A nanobody against a mycobacterial MmpS family protein

An aspartate on a strand of the target, an MmpS family protein from Mycobacteriaceae, sits where CDR1 and CDR2 of the starting nanobody meet. The surrounding site mixes polar and hydrophobic side chains from strands and loops. All structures and binding outcomes here are computed estimates, and none has been measured.

Target sequence: MRDTFGVNGGAGSGEGNAGDTKPFHPKHITYEITGVPDGTVDANYRDENGQPHLVDGVPLPWSFTIVTTLPSMSANIVAQGSTTVHALRCRVIVDGEVRDDRNSSEYQPFIYCLVKSV

Starting binder: QVQLQESGGGLVQAGGSLRLSCAASGRIFRIFSMGWFRQAPGKEREFVAAVRMSRGRTYYADSVKGRFTISRDNAKNTVFLQMNSLKPEDTAVYYCAGTIELDDDDDDPFGPYWGKGTQVTVSS

This is the structural model for those sequences.
């Protein structure tokens, strides 16, 4: 299900709380990408405001942590490895818990990980 | 619920040119990249070229650099592969692929998604 929040085309949760005006406790979301062999990656991930953020040509292994106070958001990363990378793995870790963990199972420089709602 | 539709394949003499097209359709929220892979008989599928749809950055396999040019029309969710100076070793089925975020409720909202392929045959 695409997120019913309407932000970024429905990626996120159906959780709404019309009466909640207090800040949520911060959530720590870590995106990890590794490659075989090492190389570089271009990635698009959701930032702490739930918006797409692009990084280009960053060295593998790559890891980045955001801290968000949004009541909910999707935590997505889409990545494309350099042409020398034969396999990729991605992980999304929310407050220390691995919520998605994927490997490319074919010779492809693409990978993605998705947590619909955090 | 994404469909990738290739066109433009065919038979061409060595040294010739072909232009492939691929259009993505469906309930698409956004496209990160689109590109091309190819597979010759008895070989593994290999990367050819890709383009970042919003930013336009391009990527090429070493075997095609200088001969092939990838381009996109982001408004039409379409990529093109201009293949020049074709060689018999370029003979393969060419598959369009896309890393695409869908605008729906499915558990697997991202690709990669693949087209059905188009045959390119380069005769000597």
């Amino acid at each position: 299900m695409r997120d019913t929040f309407g932000v970024n085309g429905g990626a996120g949760s159906g959780e709404g709380n019309a009466g909640d005006t207090k800040p949520f406790h911060p959530k720590h979301i870590t995106y990890e990408i590794t490659g075989v062999p090492d190389g570089t990656v271009d990635a698009n991930y959701r930032d702490e405001n739930g918006q797409p953020h692009l990084v280009d040509g960053v060295p593998l292994p790559w890891s980045f942590t955001i801290v968000t106070t949004l009541p909910s958001m999707s935590a997505n990363i889409v990545a494309q490895g350099s042409t020398t990378v034969h396999a990729l793995r991605c992980r999304v870790i929310v407050d220390g818990e691995v919520r998605d963990d994927r490997n490319s199972s074919e010779y492809q420089p693409f990978i993605y990980c998705l947590v619909k709602s955090v | 619920q994404v469909q990738l539709q290739e066109s433009g394949g065919g038979l061409v003499q060595a040294g010739g040119s072909l232009r492939l097209s691929c259009a993505a359709s469906g309930r698409i929220f956004r496209i990160f990249s689109m590109g091309w892979f190819r597979q010759a008989p008895g070989k593994e599928r290999e990367f050819v070229a890709a383009v970042r749809m919003s930013r336009g950055r391009t990527y090429y396999a070493d075997s095609v650099k200088g001969r092939f040019t990838i381009s996109r029309d982001n408004a039409k969710n379409t990529v093109f592969l201009q293949m020049n100076s074709l060689k018999p070793e370029d003979t393969a089925v060419y598959y369009c692929a896309g890393t695409i975020e869908l605008d729906d409720d499915d558990d697997d909202p991202f690709g990669p998604y693949w087209g059905k392929g188009t045959q390119v045959t380069v005769s000597s």

Numbering runs sequentially along each chain, without an antibody scheme. Edits are always to the binder, and each design is made from and compared with the reference, the best so far.

The first edit, F29L, shrinks a CDR1 residue with no steady target contact. Our calculations indicate that it disfavors complex formation. No reliable pose emerges, which the contacts do not explain. The ring may help shape the loop.

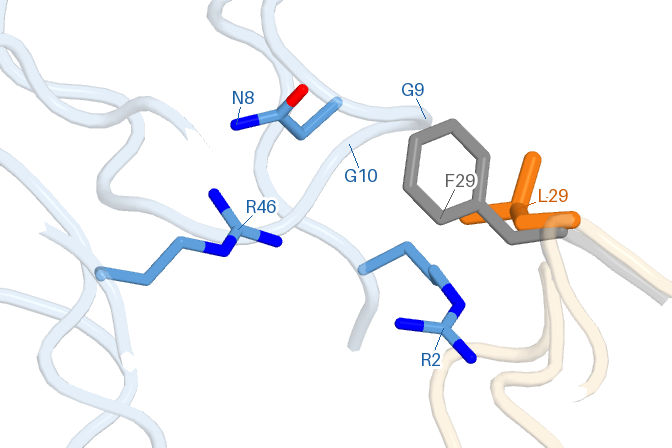
F29L laid onto the earlier pose with target R2, N8 and R46, the old side chain in gray, the new in orange and target residues in blue. Here and below, any dashes link polar atoms that lie close in one sampled model; the text follows the consensus of the predictions, so the two can differ.

P109V replaces a CDR3 proline resting on target L114. With valine there, the binder's hold is predicted to loosen. Its placement becomes uncertain, perhaps because proline restrains the backbone in a way valine cannot.

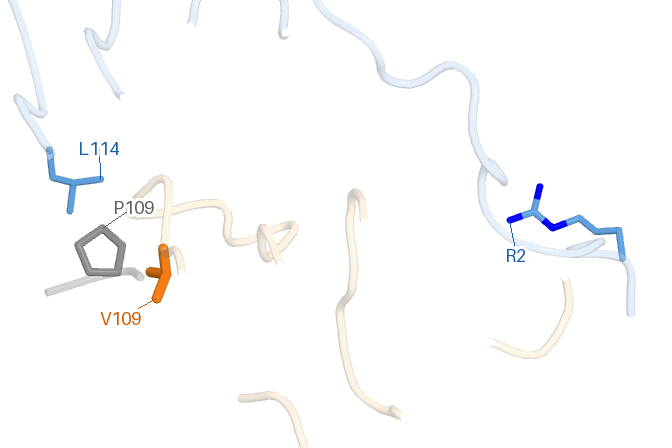
P109V with target R2 and L114.

F29K, S33P and D103E come together. Of the old residues, only S33 has a steady contact, a hydrogen bond to target Q80. The modelled binder engages the target less readily, and without a clear pose. Proline lacks serine's hydroxyl, but the loss of F29 could also be responsible.

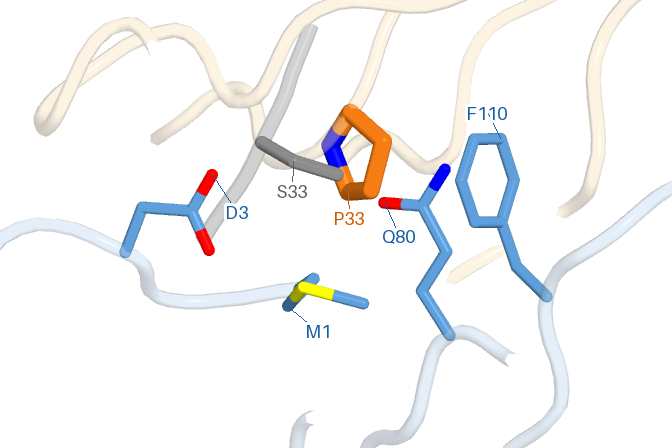
S33P with target Q80 and F110.

The next design combines R57A, D104H and D107Q. R57 in CDR2 forms a salt bridge with target D42. In CDR3, D107 forms one with target K116, while D104 has no steady partner. Our calculations indicate that the set strongly favors complex formation, and all three edits enter the reference. H104 hydrogen-bonds to target Q51 and leans on P52, while A57 and Q107 make no lasting contact. Binder R55 picks up a salt bridge to target D42, so thinning the cluster of arginines may let the others settle better. No edit can be credited alone.

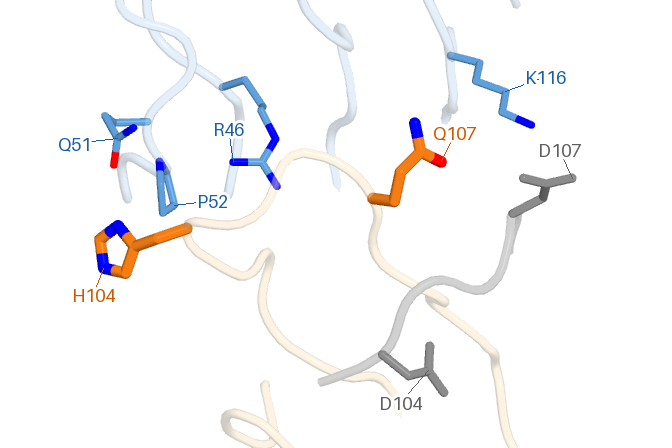
D104H and D107Q, with the old binder laid onto the new pose, beside target Q51, P52 and K116.

F32S removes a CDR1 ring lying across target D42, N44, L54, V78, A79 and Q80. The hold is expected to loosen sharply. No dependable pose remains, probably because a small polar side chain leaves this broad patch uncovered.

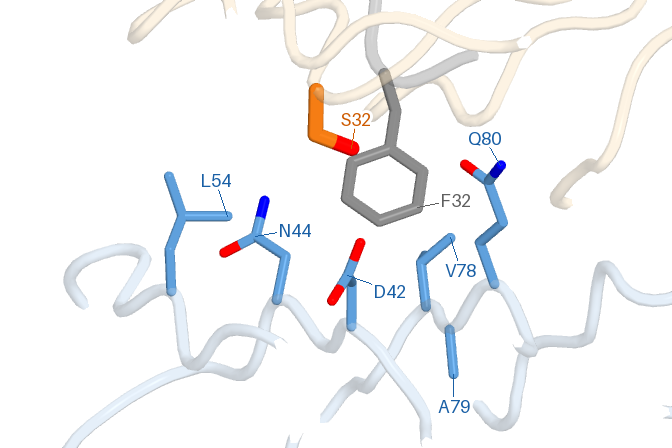
F32S with target D42, N44, V78 and Q80.

D103Y, H104V and P112M all alter CDR3. D103 makes a backbone hydrogen bond to target R46, H104 meets target Q51 and P52, and P112 rests on target Y112. The binder is predicted to bind far less readily, and cannot be placed with confidence. Valine cannot repeat histidine's side-chain hydrogen bond, and methionine frees the backbone, so several causes are possible.

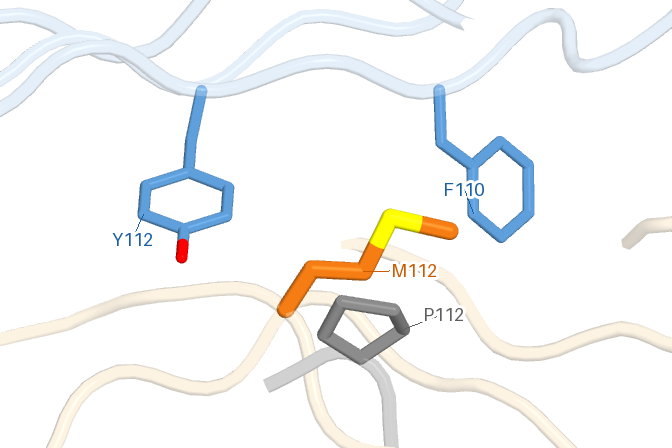
P112M with target F110 and Y112.

P112V changes only that proline against target Y112. Our calculations indicate that it strongly disfavors the complex, again leaving the pose unresolved. Valine is hydrophobic and similar in size, so the proline's constraint on CDR3 is the likelier thing lost.

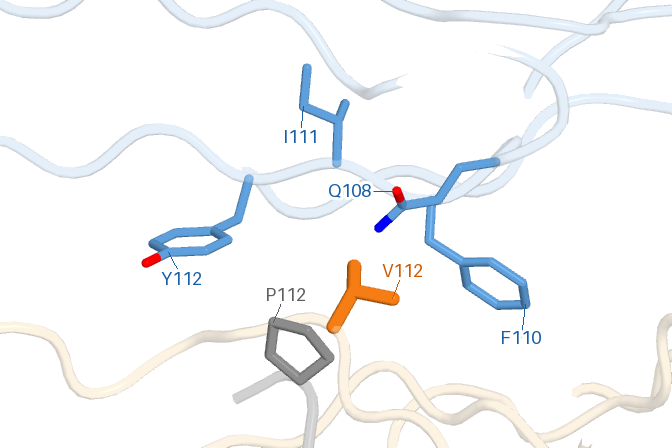
P112V with target Q108, F110 and Y112.

T99V swaps a hydroxyl for a methyl on a CDR3 residue touching target F110. With this edit the predicted hold tightens, and V99 joins the reference. It contacts target V78 as well as F110, and binder P109 regains target L114. Valine keeps threonine's branched shape and probably suits these nonpolar neighbors better.

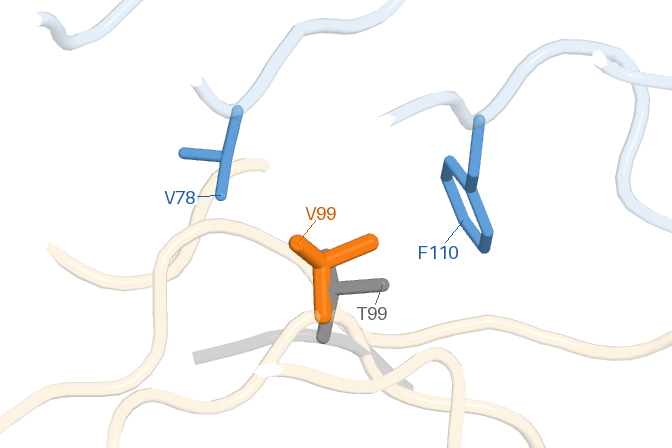
T99V with target V78 and F110.

Y59T shortens a CDR2 tyrosine that hydrogen-bonds to target D42 and lies against Q80 and T83. In the model, the binder now binds far less readily. T59 only grazes target Q80, G81 and S82. It still has a hydroxyl, but apparently lacks both the reach to D42 and the ring's packing surface.

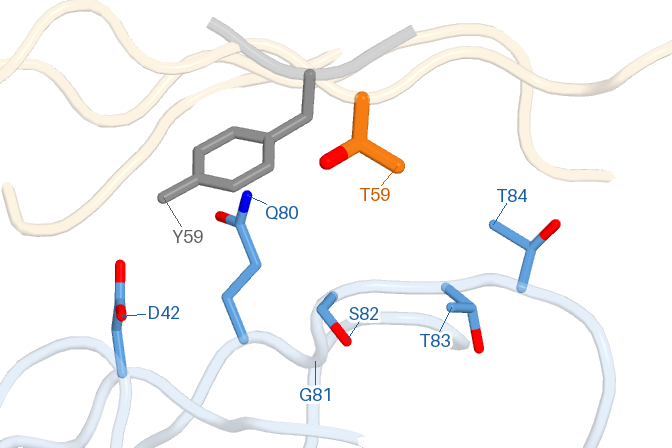
Y59T with target D42, Q80 and T83.

A50K, R55L and Y59F all fall in CDR2. A50 touches target F110, R55 pairs with target D56, and Y59 meets target D42, Q80 and T83. Our calculations indicate that the combination disfavors complex formation. The binder adopts a different pose, in which none of the new residues holds a steady contact. Losing polar partners for the aspartates, or putting a long, charged lysine beside an aromatic ring, could each contribute.

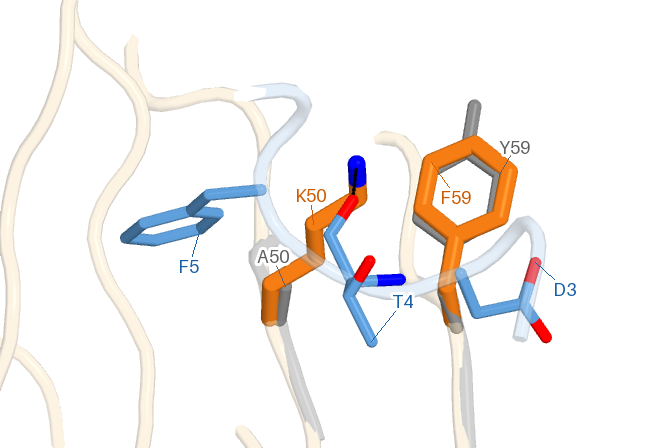
Y59F and A50K, with the old binder laid onto the new pose, beside target D3, T4 and F5.

S33V, Y59N and F110W are combined next. S33 meets target Q80 and F110, Y59 has its hydrogen bond to target D42, and the binder's own F110, in CDR3, sits on target Y112 and L114. The hold is predicted to loosen greatly, and no convincing pose forms. Shortening Y59 may be enough, as with threonine, so little can be said of the other edits.

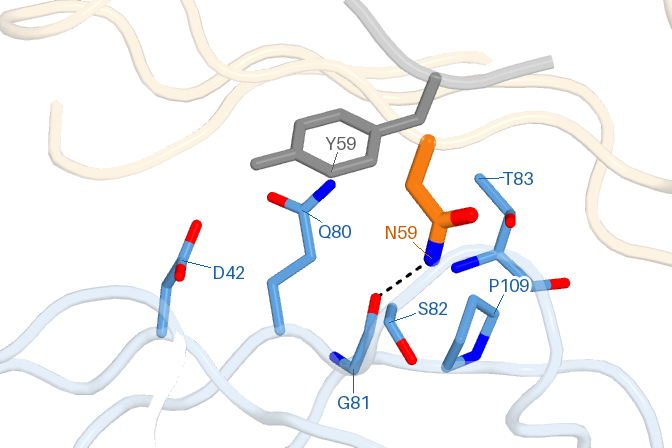
Y59N with target D42, Q80 and T83.

R30L removes a CDR1 charge that has no steady partner in the reference. The modelled binder binds about as before, and the edit is not kept. L30 just brushes target N44 and P52, while binder F29 gains target P52 and binder F110 loses target L114. The position seems peripheral.

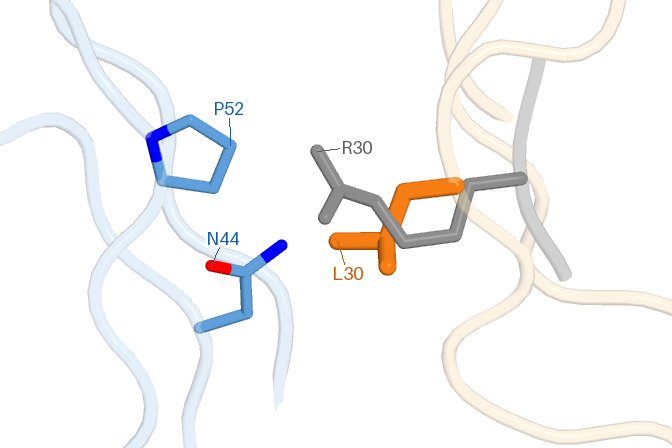
R30L with target N44 and P52.

R52Q, D108I and F110L span CDR2 and CDR3. R52 forms salt bridges with target D42 and D56, D108 touches target L114, and binder F110 covers target Y112 and L114. Our calculations indicate that these edits strongly disfavor the complex. Q52 keeps just a hydrogen bond to target D56, I108 has no steady contact, and L110 shifts to target N76 and V78. Losing the charge between the aspartates is a plausible cause, though it is not isolated.

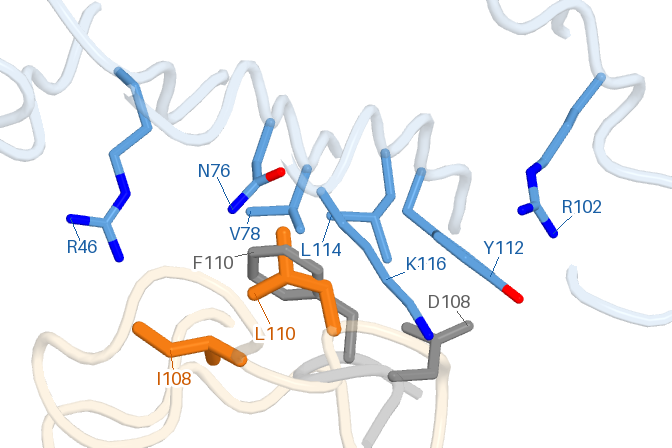
F110L and D108I with target N76, V78, Y112 and L114.

F32I puts a branched side chain in place of the ring now on target D42, N44, A79 and Q80. The expected hold is much looser, and the pose is undetermined. Since serine also fares poorly, the broad, flat ring probably matters more than hydrophobicity alone.

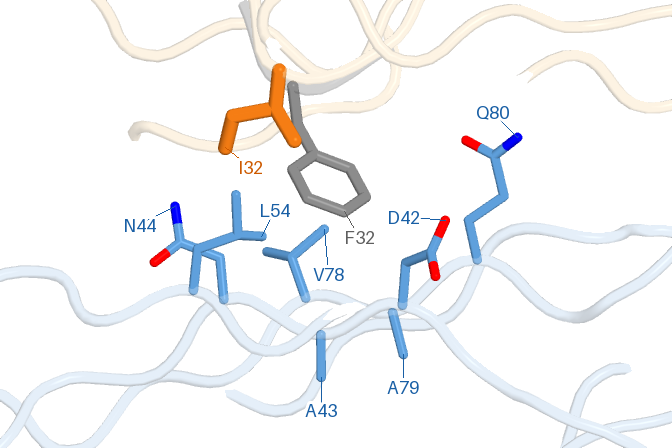
F32I with target D42, N44, A79 and Q80.

G111Y adds a ring to a CDR3 glycine that only skims target Y112. The binder is predicted to bind much less readily. Y111 reaches target L114, binder F110 loses that contact, and backbone hydrogen bonds appear to target R46 and N76. Despite these additions, the bulk seems to push the loop into a poorer arrangement.

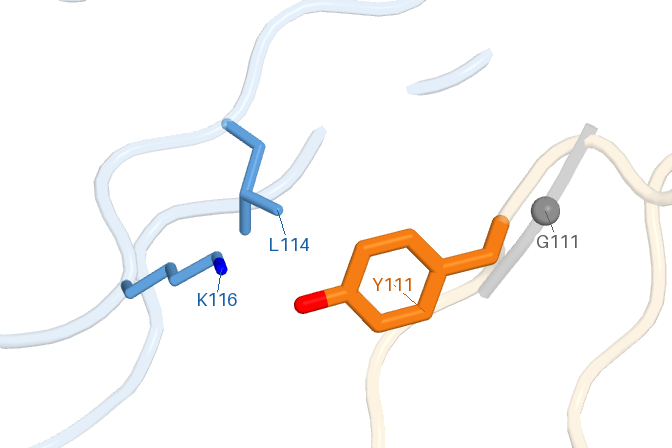
G111Y, with the old binder laid onto the new pose, beside target L114 and K116.

A50I, E101D and F110L follow. A50 touches target F110, E101 in CDR3 has no steady partner, and binder F110 rests on target Y112 and L114. Our calculations indicate that the set is roughly neutral toward complex formation, and the reference stands. I50 meets target Q80 and F110, D101 hydrogen-bonds to target N44, and L110 lies on target V78 and Y112. Binder S33, P109 and P112 lose some packing, so gains and losses may cancel. Leucine at 110 appears tolerable, at least in this company.

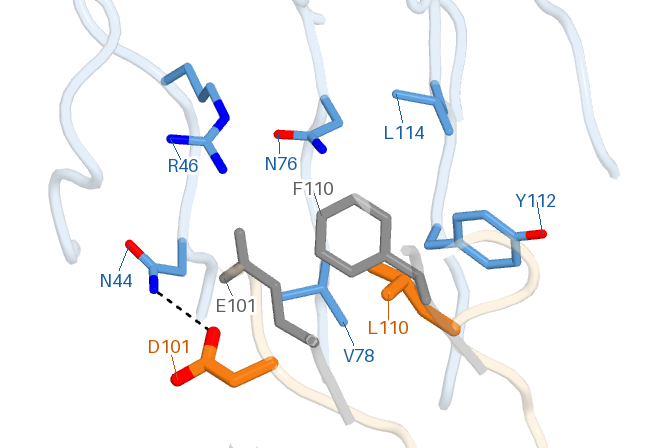
F110L and E101D with target N44, V78, Y112 and L114.

F110A cuts the binder's ring on target Y112 and L114 down to a methyl. The predicted hold loosens sharply. A110 touches only target Y112, and binder P112 and W114 both lose target Y107. Hydrophobic bulk here probably helps seat the neighboring residues too.

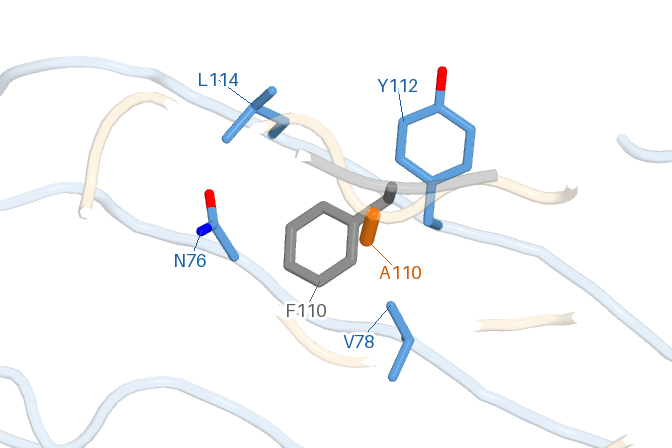
F110A with target V78, Y112 and L114.

V99T, E101G and P112F alter CDR3 together. V99 contacts target V78 and F110, E101 has no steady contact, and P112 lies against target Y107 and F110. The binder is computed to bind far less readily, with no trustworthy pose. The design undoes the valine edit and removes the proline, each unfavorable on its own, so the glycine's part is unknown.

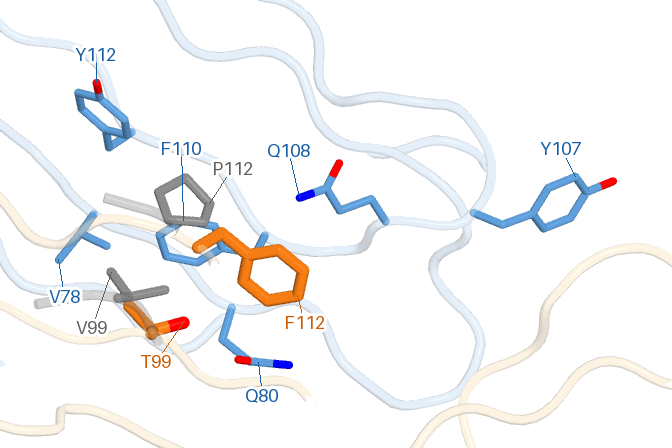
P112F and V99T with target V78, Y107 and F110.

The best design overall carries R57A, T99V, D104H and D107Q. Its modelled interface is confident, and it is predicted to bind far better than the start.

Final binder: QVQLQESGGGLVQAGGSLRLSCAASGRIFRIFSMGWFRQAPGKEREFVAAVRMSRGATYYADSVKGRFTISRDNAKNTVFLQMNSLKPEDTAVYYCAGVIELDHDDQDPFGPYWGKGTQVTVSS

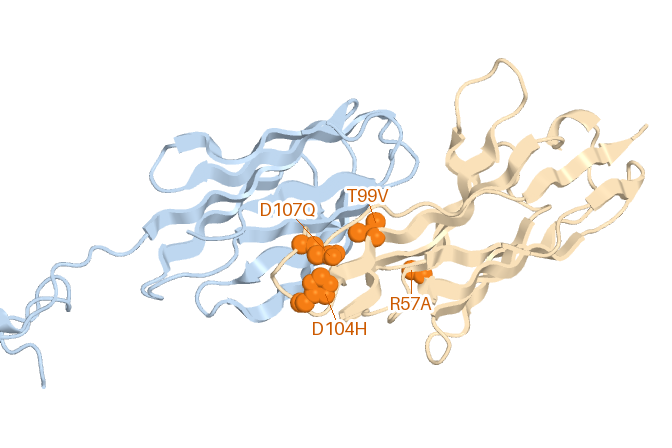
The whole final complex, with the target pale blue, the binder pale orange and side chains that differ from the start as orange spheres.

Against this target, the predictions favor an aromatic ring at binder position 32, over target D42, N44, A79 and Q80, and a tyrosine at 59, long enough to hydrogen-bond to target D42. The best design also has R52 and R55 facing the acidic D42 and D56 patch, and S33 bonded to target Q80, though these are never changed alone. The original salt bridges from binder positions 57 and 107 appear dispensable.

On the hydrophobic side, target F110 is surrounded by binder S33, F37, A50, V99 and P112, and the predictions prefer valine to threonine at 99. They favor a sizable hydrophobic side chain at binder 110, against target Y112 and L114, with prolines at 109 and 112 and glycine at 111. They weigh against shrinking the side chains at 32 and 59, reducing 110 to alanine, replacing either proline, adding bulk at 111, and altering F29 merely because it makes no steady contact.